A protein surface where a helix lies beside a β-strand poses a double chemical problem. The strand's backbone needs hydrogen-bond partners in the proper geometry, while the side chains around it, some nonpolar and some charged, need complements in shape and polarity. The bacterial ribosome maturation factor RimP presents such a site, approached here by a nanobody. All structures and effects on binding are computed rather than measured, and may be mistaken.

The target sequence is: MAFKEKVKELLEQGLAEYPNLFLIDLNINDSNKIIITLDGDNGVQLQDCINISRSIDNNLDREEVDFALEVASAGVSLPLKLVRQYKKNIGRTLKIKTATQTIEALLLEVSDQDITVEWSSREPKKIGKGKETVVHNEKIAYAAIQEAIVIIIF

The starting nanobody is: QVQLVESGGGSVQAGGSLRLSCAASGQTSSIANLGWFRQAPGKEREGVAALYKGYGVIYYADSVKGRFTVSLDNAKNTVYLQMNSLKPEDTALYYCAATLDPDKIEFGEGGFDYWGQGTQVTVSA

Predicted starting complex, target first:
Amino acid sequence: MAFKEKVKELLEQGLAEYPNLFLIDLNINDSNKIIITLDGDNGVQLQDCINISRSIDNNLDREEVDFALEVASAGVSLPLKLVRQYKKNIGRTLKIKTATQTIEALLLEVSDQDITVEWSSREPKKIGKGKETVVHNEKIAYAAIQEAIVIIIF
Amino acid sequence: QVQLVESGGGSVQAGGSLRLSCAASGQTSSIANLGWFRQAPGKEREGVAALYKGYGVIYYADSVKGRFTVSLDNAKNTVYLQMNSLKPEDTALYYCAATLDPDKIEFGEGGFDYWGQGTQVTVSA
């Protein structure tokens, strides 16, 4: 089994033991440096990183292959990339950029195809003076999302 | 047994970058874990990032994930903290810390035995 394929298999097996953890990125360069970035449904603790590191390192033979292994957790400020990342953030406010607009919206629902969000704006009334509050509730396909970032509101 | 000297602190505007260095001397081949901590005025000292060498684990506080990066130069016995997208909230005295005990895997002051004197980072709005 090629080295990269073995690393992927070990990582899959390790993650299966910790169902709340999931992979953001696996990078293995030509010098066998392995960089693993994790996230979790309830965050990533130090012990989680150690457990995944041991699942891989304990099952590779350093006398057969020279390698380096790094395991790190993903930051909250990173743009969302995976459906599972959207799911963990239901109920939070996202800054969402599309081709036509940038909005700050509450994330209500997440599906495999789209997200459902809600936001309000003050818009001129169609008839009469002044402005009115308009509530928008929309489904946005992932393909239409250029970037989505969790906004922390204090 | 181990001595740690931080450098690279200074003043920068929000959005800017700084790179901190921590030079280790003494029993450097025995260092198991290295960490960065910070203490803001009126706050308790908090863990920022740590490298657990025996496990290949780099662990970051939630407040700095995605903005700060730890790296190690074994040949120079120097650990670095690259700080990008700095915010006024990052203003603090930054400390380097180390332990020789590989079984100390706590992300907090209790996980480290040796401390530098700190380097000041000031981020203005």

The starting design, which is the first baseline, engages RimP mainly through CDR2. Binder G56 and I58 pair their backbones with target V71 in the strand, while binder Y52, Y55, V57 and Y59 cover the helix around target L46, C49 and I50. Every replacement is made in the nanobody.

Round 1 makes the replacement I105K in CDR3, where the isoleucine rests against target I50. Predicted affinity increases, and the variant becomes the baseline. The lysine still meets I50, presumably through its methylene groups. Elsewhere, binder I58 gains a backbone hydrogen bond with target S73 and contact with A72, binder Y59 adds packing against target V44, and binder K65 loses its hydrogen bond to S73. The benefit may therefore come indirectly, from better seating of CDR2.

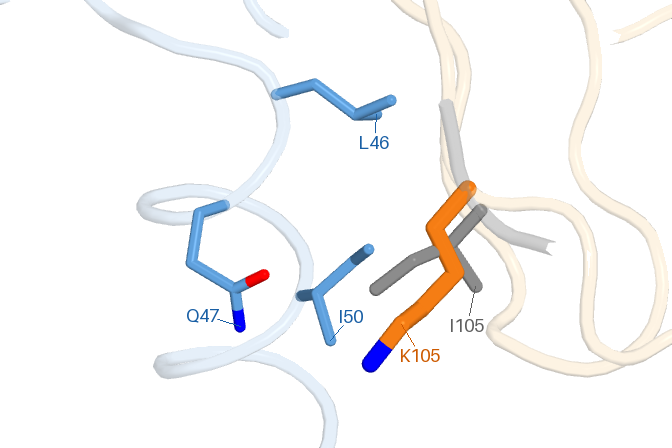
I105K is shown near target L46, Q47 and I50, with the old side chain gray, the new one orange and target residues blue. In every panel, a dashed line is a polar contact in that particular model; the description keeps to bonds found in a majority of the models.

Round 2 combines Y52D+Y59P+F107L. Y52 lies against target L46, which F107 only grazes, and Y59 hydrogen-bonds to the backbone of target V44 while contacting V44, Q45, L46 and S73. The variant greatly underperforms in silico, and no reliable binding geometry emerges. Removing these aromatic rings probably uncovers L46, although the individual effects cannot be separated here.

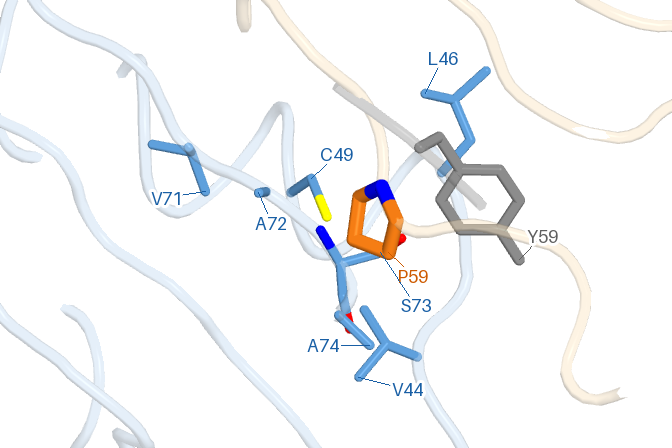
Y59P, with the variant overlaid on the earlier pose, is shown near target V44, L46, C49 and V71 to A74.

Round 3 takes Y59P alone, changing the tyrosine that spans target V44 to L46 and S73. This is predicted to weaken binding severely, leaving the nanobody's placement uncertain. The replacement is thus sufficient for a large loss like that of round 2. Proline lacks the aromatic ring and hydroxyl and also constrains the backbone, and any of these differences could matter.

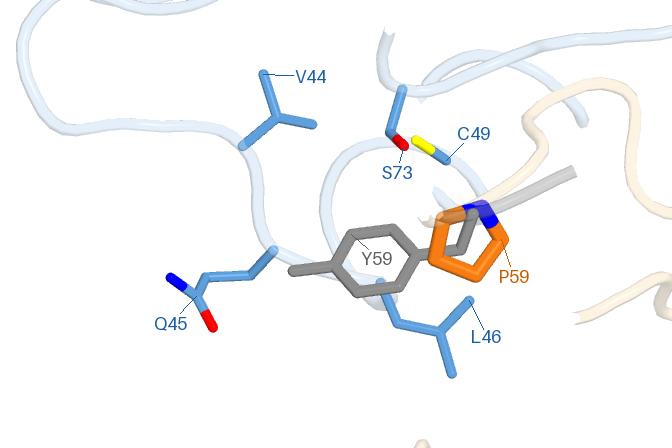
Y59P is superimposed on the earlier pose beside target V44, Q45, L46, C49 and S73.

In round 4, F107Y adds a hydroxyl to a CDR3 ring that has only marginal contact with target L46. By the model, the variant is far less likely to bind, and it has no dependable pose. So slight a contact does not explain the result; possibly the phenylalanine supports the nanobody's own loops in a setting that tolerates a hydroxyl poorly.

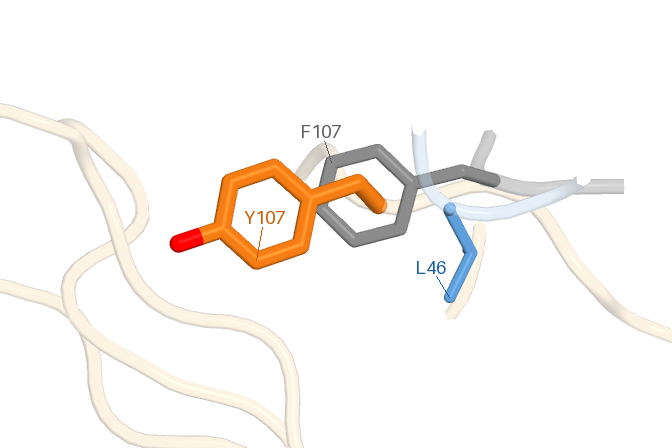
F107Y is shown with target L46.

Round 5 introduces Y55H+Y59L+F107D. Y55 leans on target I50 and makes a backbone hydrogen bond to S53, Y59 bonds to target V44 and covers its neighbours, and F107 skims target L46. Predicted affinity decreases sharply, with no trustworthy complex to inspect. Loss of the Y59 hydroxyl and a charge at binder position 107 are both plausible causes, given the sensitivity of those positions.

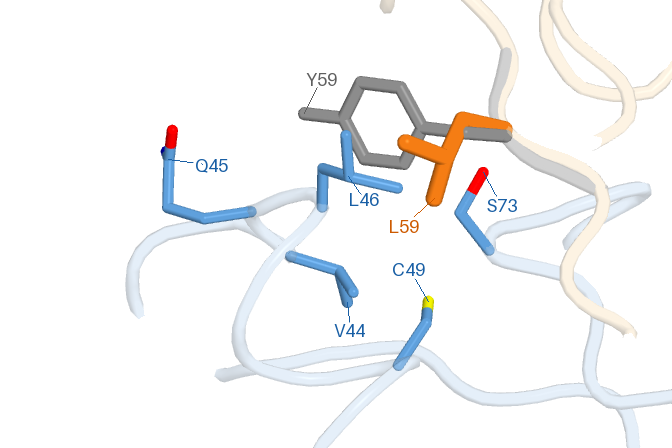
Y59L is laid onto the earlier pose among target V44, Q45, L46, C49 and S73.

Round 6 applies Y55F+V57I+I58S. Y55 contacts target I50 and S53, V57 sits against target C49 and I50, and I58 touches target E70 and A72 while pairing with the backbones of V71 and S73. The set is predicted to impair binding greatly, and the model settles on no clear arrangement. A larger residue at binder position 57 may crowd the helix, or serine may support the strand less well than β-branched isoleucine.

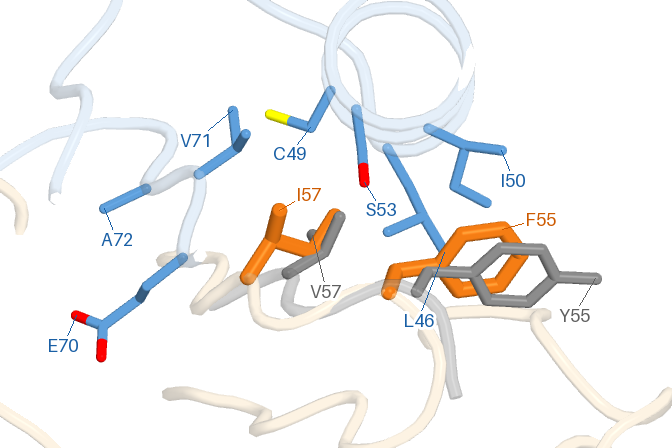
Y55F and V57I are overlaid on the earlier pose near target L46, C49, I50, S53 and E70 to A72.

Round 7 tests Y52R+Y55K+F107M, at residues that respectively cover target L46, meet I50 and S53, and brush L46. The variant underperforms by a wide margin in silico and cannot be placed reliably. Flexible cationic side chains are probably poor substitutes for rings over this nonpolar patch, though the change at binder F107 could also be responsible.

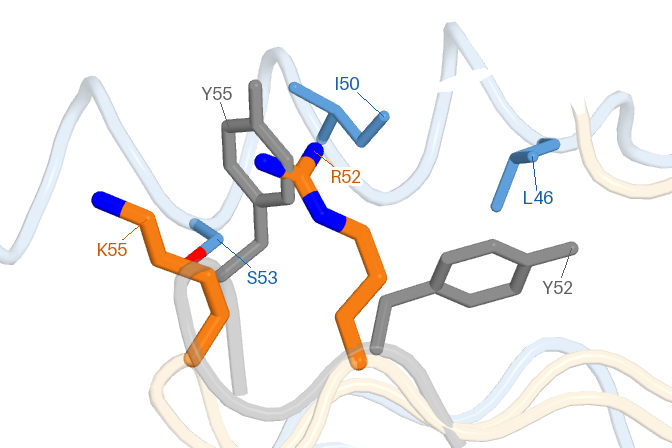
Y55K and Y52R are set onto the earlier pose beside target L46, I50 and S53.

Round 8 makes I58P, at the residue whose backbone pairs with target V71 and S73. Binding is predicted to weaken drastically, and no convincing pose remains. Proline has no amide hydrogen to donate, so it probably interrupts the pairing with the strand. The baseline still carries I105K alone.

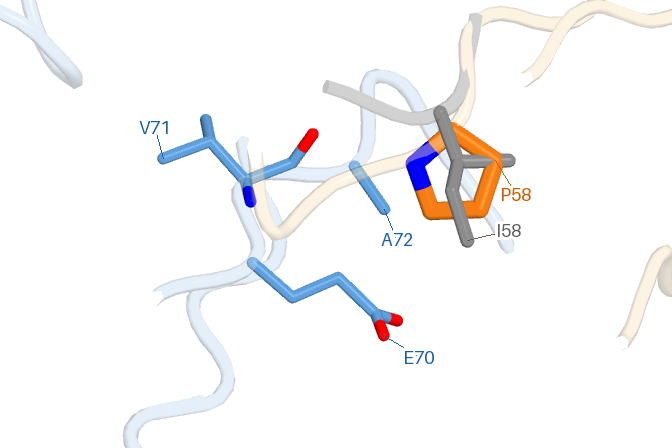
I58P is superimposed on the earlier pose next to target E70, V71 and A72.

Round 9 makes G56Y, where the glycine's only interaction is a backbone hydrogen bond with target V71. This variant outperforms the baseline in silico and takes its place. The tyrosine keeps that bond, packs against target D57 and L69, and hydrogen-bonds to target R62, although binder I58 loses contact with A72. Tyrosine seems suited to this mixed surface, offering a ring to the leucine and a polar tip to the charged surroundings.

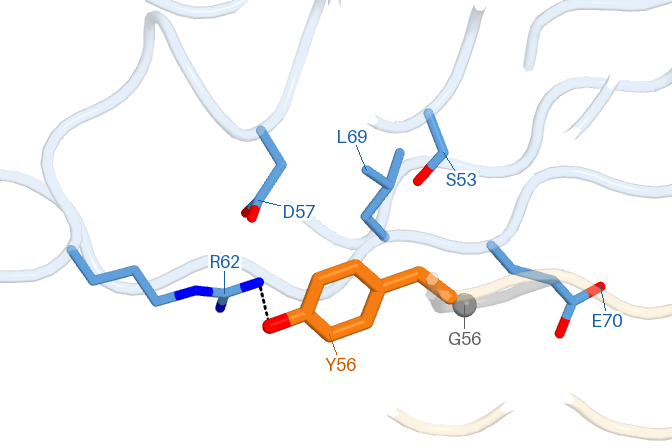
G56Y is shown among target S53, D57, R62, L69 and E70.

Round 10 examines Y59H, exchanging the tyrosine that bonds to the target V44 backbone and lies against V44, Q45, L46 and S73. Predicted affinity decreases. Histidine retains contact with Q45 and L46 but loses V44, including the hydrogen bond, and S73. Its smaller ring apparently cannot reach as far as the phenol, despite being both aromatic and polar.

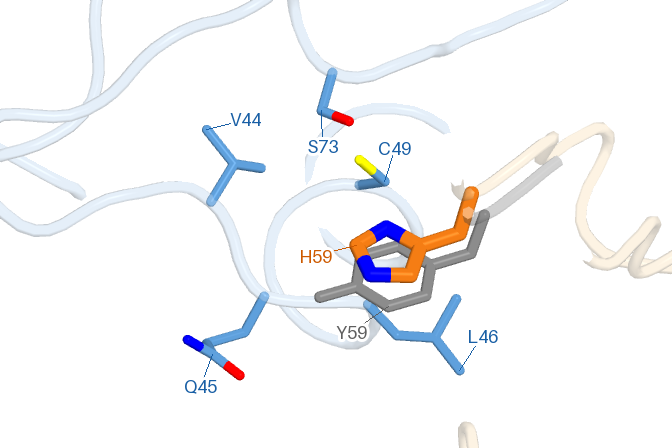
Y59H is shown with target V44, Q45, L46, C49 and S73.

Round 11 joins Y56L+Y59V+E106V. Y56 engages target D57, R62, L69 and V71, Y59 holds target V44 to L46 and S73, and E106 lightly brushes target L46. The model makes this variant much less likely to bind. Leucine preserves the contacts of Y56 except the bond to R62, V59 reaches only L46, and V106 remains peripheral. Binder Y60 also loses a backbone hydrogen bond to target S73. The lost polar interactions and thinner packing together offer a likely explanation.

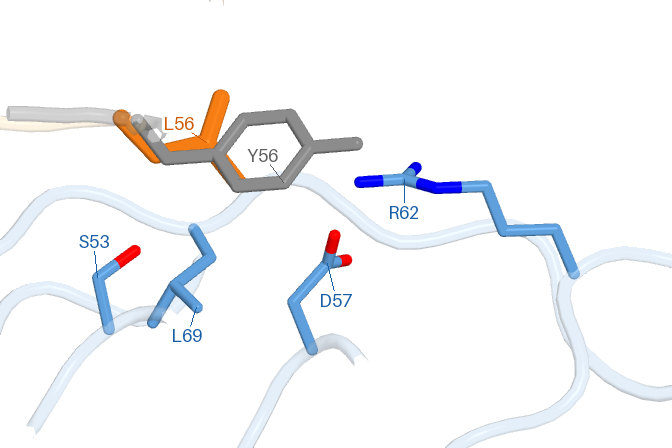
Y56L is shown beside target S53, D57, R62 and L69.

Round 12 brings K53R+Y55V+K105L. Binder K53 has no persistent target contact, Y55 now touches target I50 and R54 and bonds through its backbone to S53, and K105 rests on target I50. The combination is predicted to improve binding, and all three replacements enter the baseline. R53 still has no steady partner, V55 keeps I50 and S53 but gives up R54, and L105 stays on I50; binder K65 loses contact with target G75. The contacts do not explain the gain. Aliphatic side chains may fit well around I50, but no single replacement can be credited.

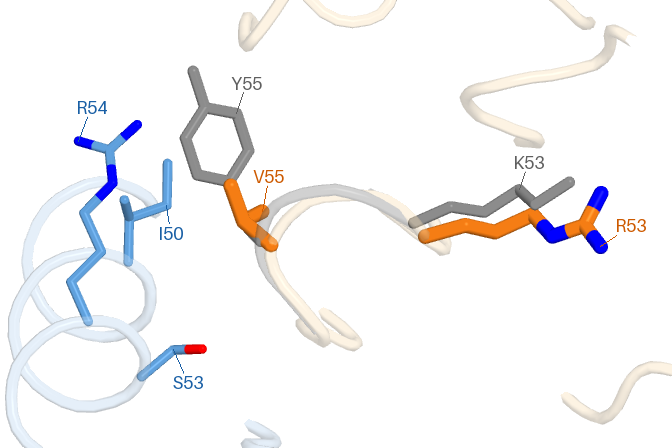
Y55V and K53R are shown with target I50, S53 and R54.

Round 13 tries V55Y+Y56V+Y59M. V55 meets target I50 and S53, Y56 reaches target D57, R62, L69 and V71, and Y59 bonds to target V44 amid its packing contacts. A large decrease in predicted affinity follows. Y55 recovers target R54, and binder V57 gains target L46. However, V56 keeps L69 and V71 while trading D57 and R62 for E70, and M59 retains Q45, L46 and S73 without V44. As in round 11, nonpolar substitutes seem unable to make up for the tyrosines' hydrogen bonds.

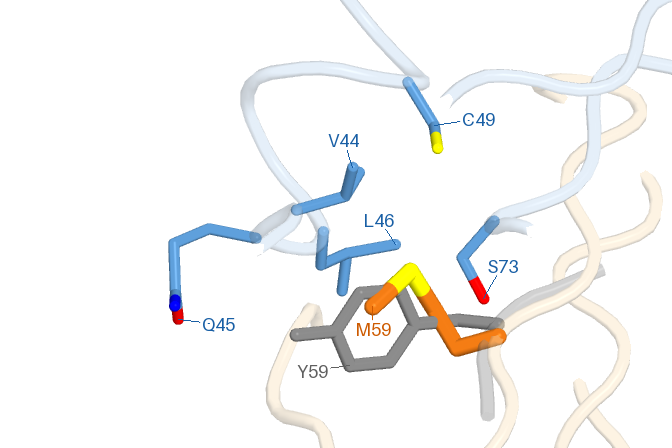
Y59M is shown among target V44, Q45, L46, C49 and S73.

Round 14 makes V57P, where the valine nestles against target C49 and I50. The replacement is predicted to impair binding severely, and the complex is no longer well defined. Because both neighbouring binder residues pair with target V71, proline may distort that backbone segment as well as alter packing against the helix.

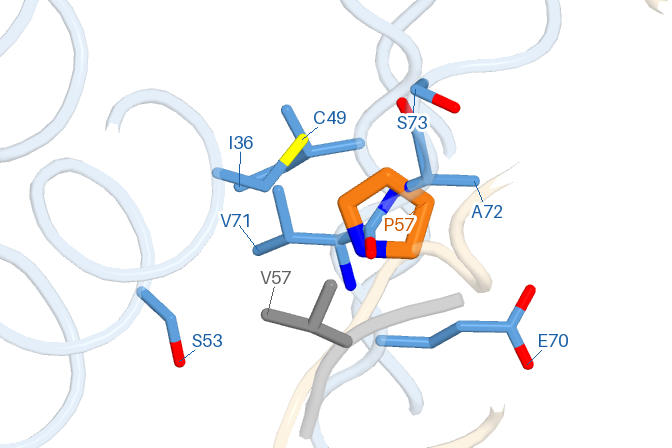
V57P is overlaid on the earlier pose near target I36, C49, S53 and E70 to S73.

Round 15 combines V55Y+Y56G+E106G. V55 contacts target I50 and S53, the Y56 side chain engages target D57, R62 and L69, and E106 is at the fringe of target L46. In silico the variant underperforms heavily, with no credible placement. Losing the Y56 ring probably contributes. Yet earlier baselines adopt a pose with Y55 and G56, so added CDR3 flexibility from G106 may also matter.

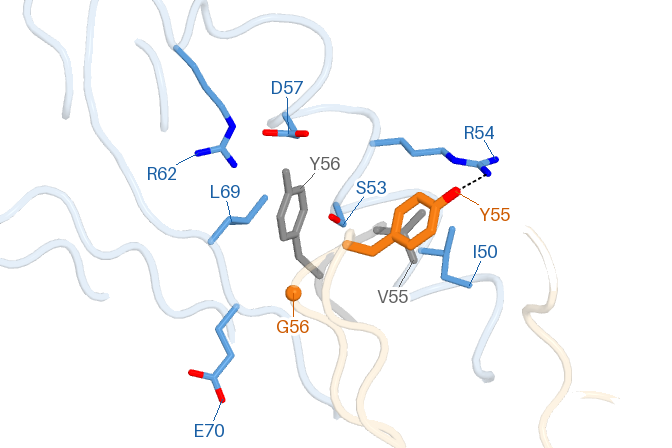
Y56G and V55Y are shown with target I50, R54, D57, R62 and L69.

Round 16 makes Y52F, removing the hydroxyl from a ring that lies on target L46. Predicted affinity is essentially unchanged, and the baseline keeps its tyrosine. Phenylalanine covers L46 as well, which suggests that the ring supplies the useful contact.

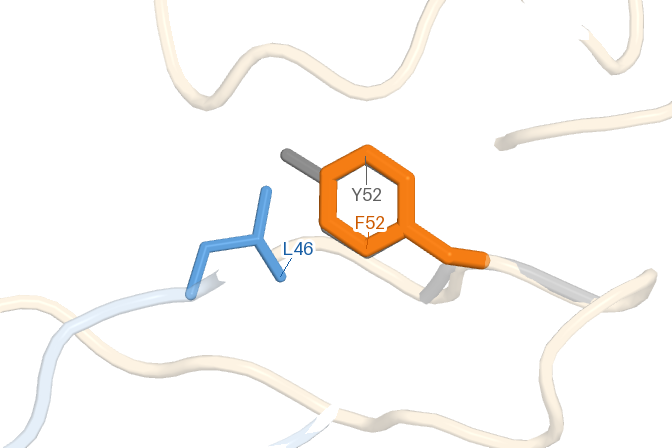
Y52F is shown against target L46.

The best design overall is that of round 12, which differs from the start by K53R+Y55V+G56Y+I105L. It far outperforms the starting nanobody in silico, although its interface is modelled with only moderate confidence.

Its sequence is: QVQLVESGGGSVQAGGSLRLSCAASGQTSSIANLGWFRQAPGKEREGVAALYRGVYVIYYADSVKGRFTVSLDNAKNTVYLQMNSLKPEDTALYYCAATLDPDKLEFGEGGFDYWGQGTQVTVSA

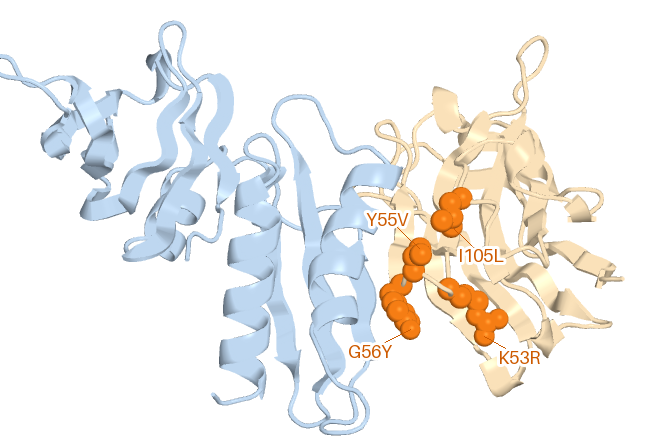
The whole final complex is shown with the target pale blue, the binder pale orange and side chains that differ from the start as orange spheres.

Taken together, the predictions favor a CDR2 whose backbone pairs with target V71 and S73 through binder positions 56 and 58, while its side chains cover the adjacent helix. They favor tyrosine at binder position 56, reaching target D57, R62 and L69, and tyrosine at 59, bonding to the target V44 backbone. The nonpolar face of the helix is served by either tyrosine or phenylalanine at binder position 52 and by valine at 57, with V55 and L105 supported only as part of a combination. Binder I58 packs against target E70, and the framework completes the modelled interface, with Y60 hydrogen-bonded to target S73 and K65 forming a salt bridge with target D39.

The predictions disfavor proline at binder positions 57 to 59 and every tested substitute for Y59. Charged residues at binder positions 52 and 55 also look unpromising, though they appear only in combinations. Finally, the model favors keeping binder F107, which hardly meets the target but where even an added hydroxyl is predicted to weaken binding greatly.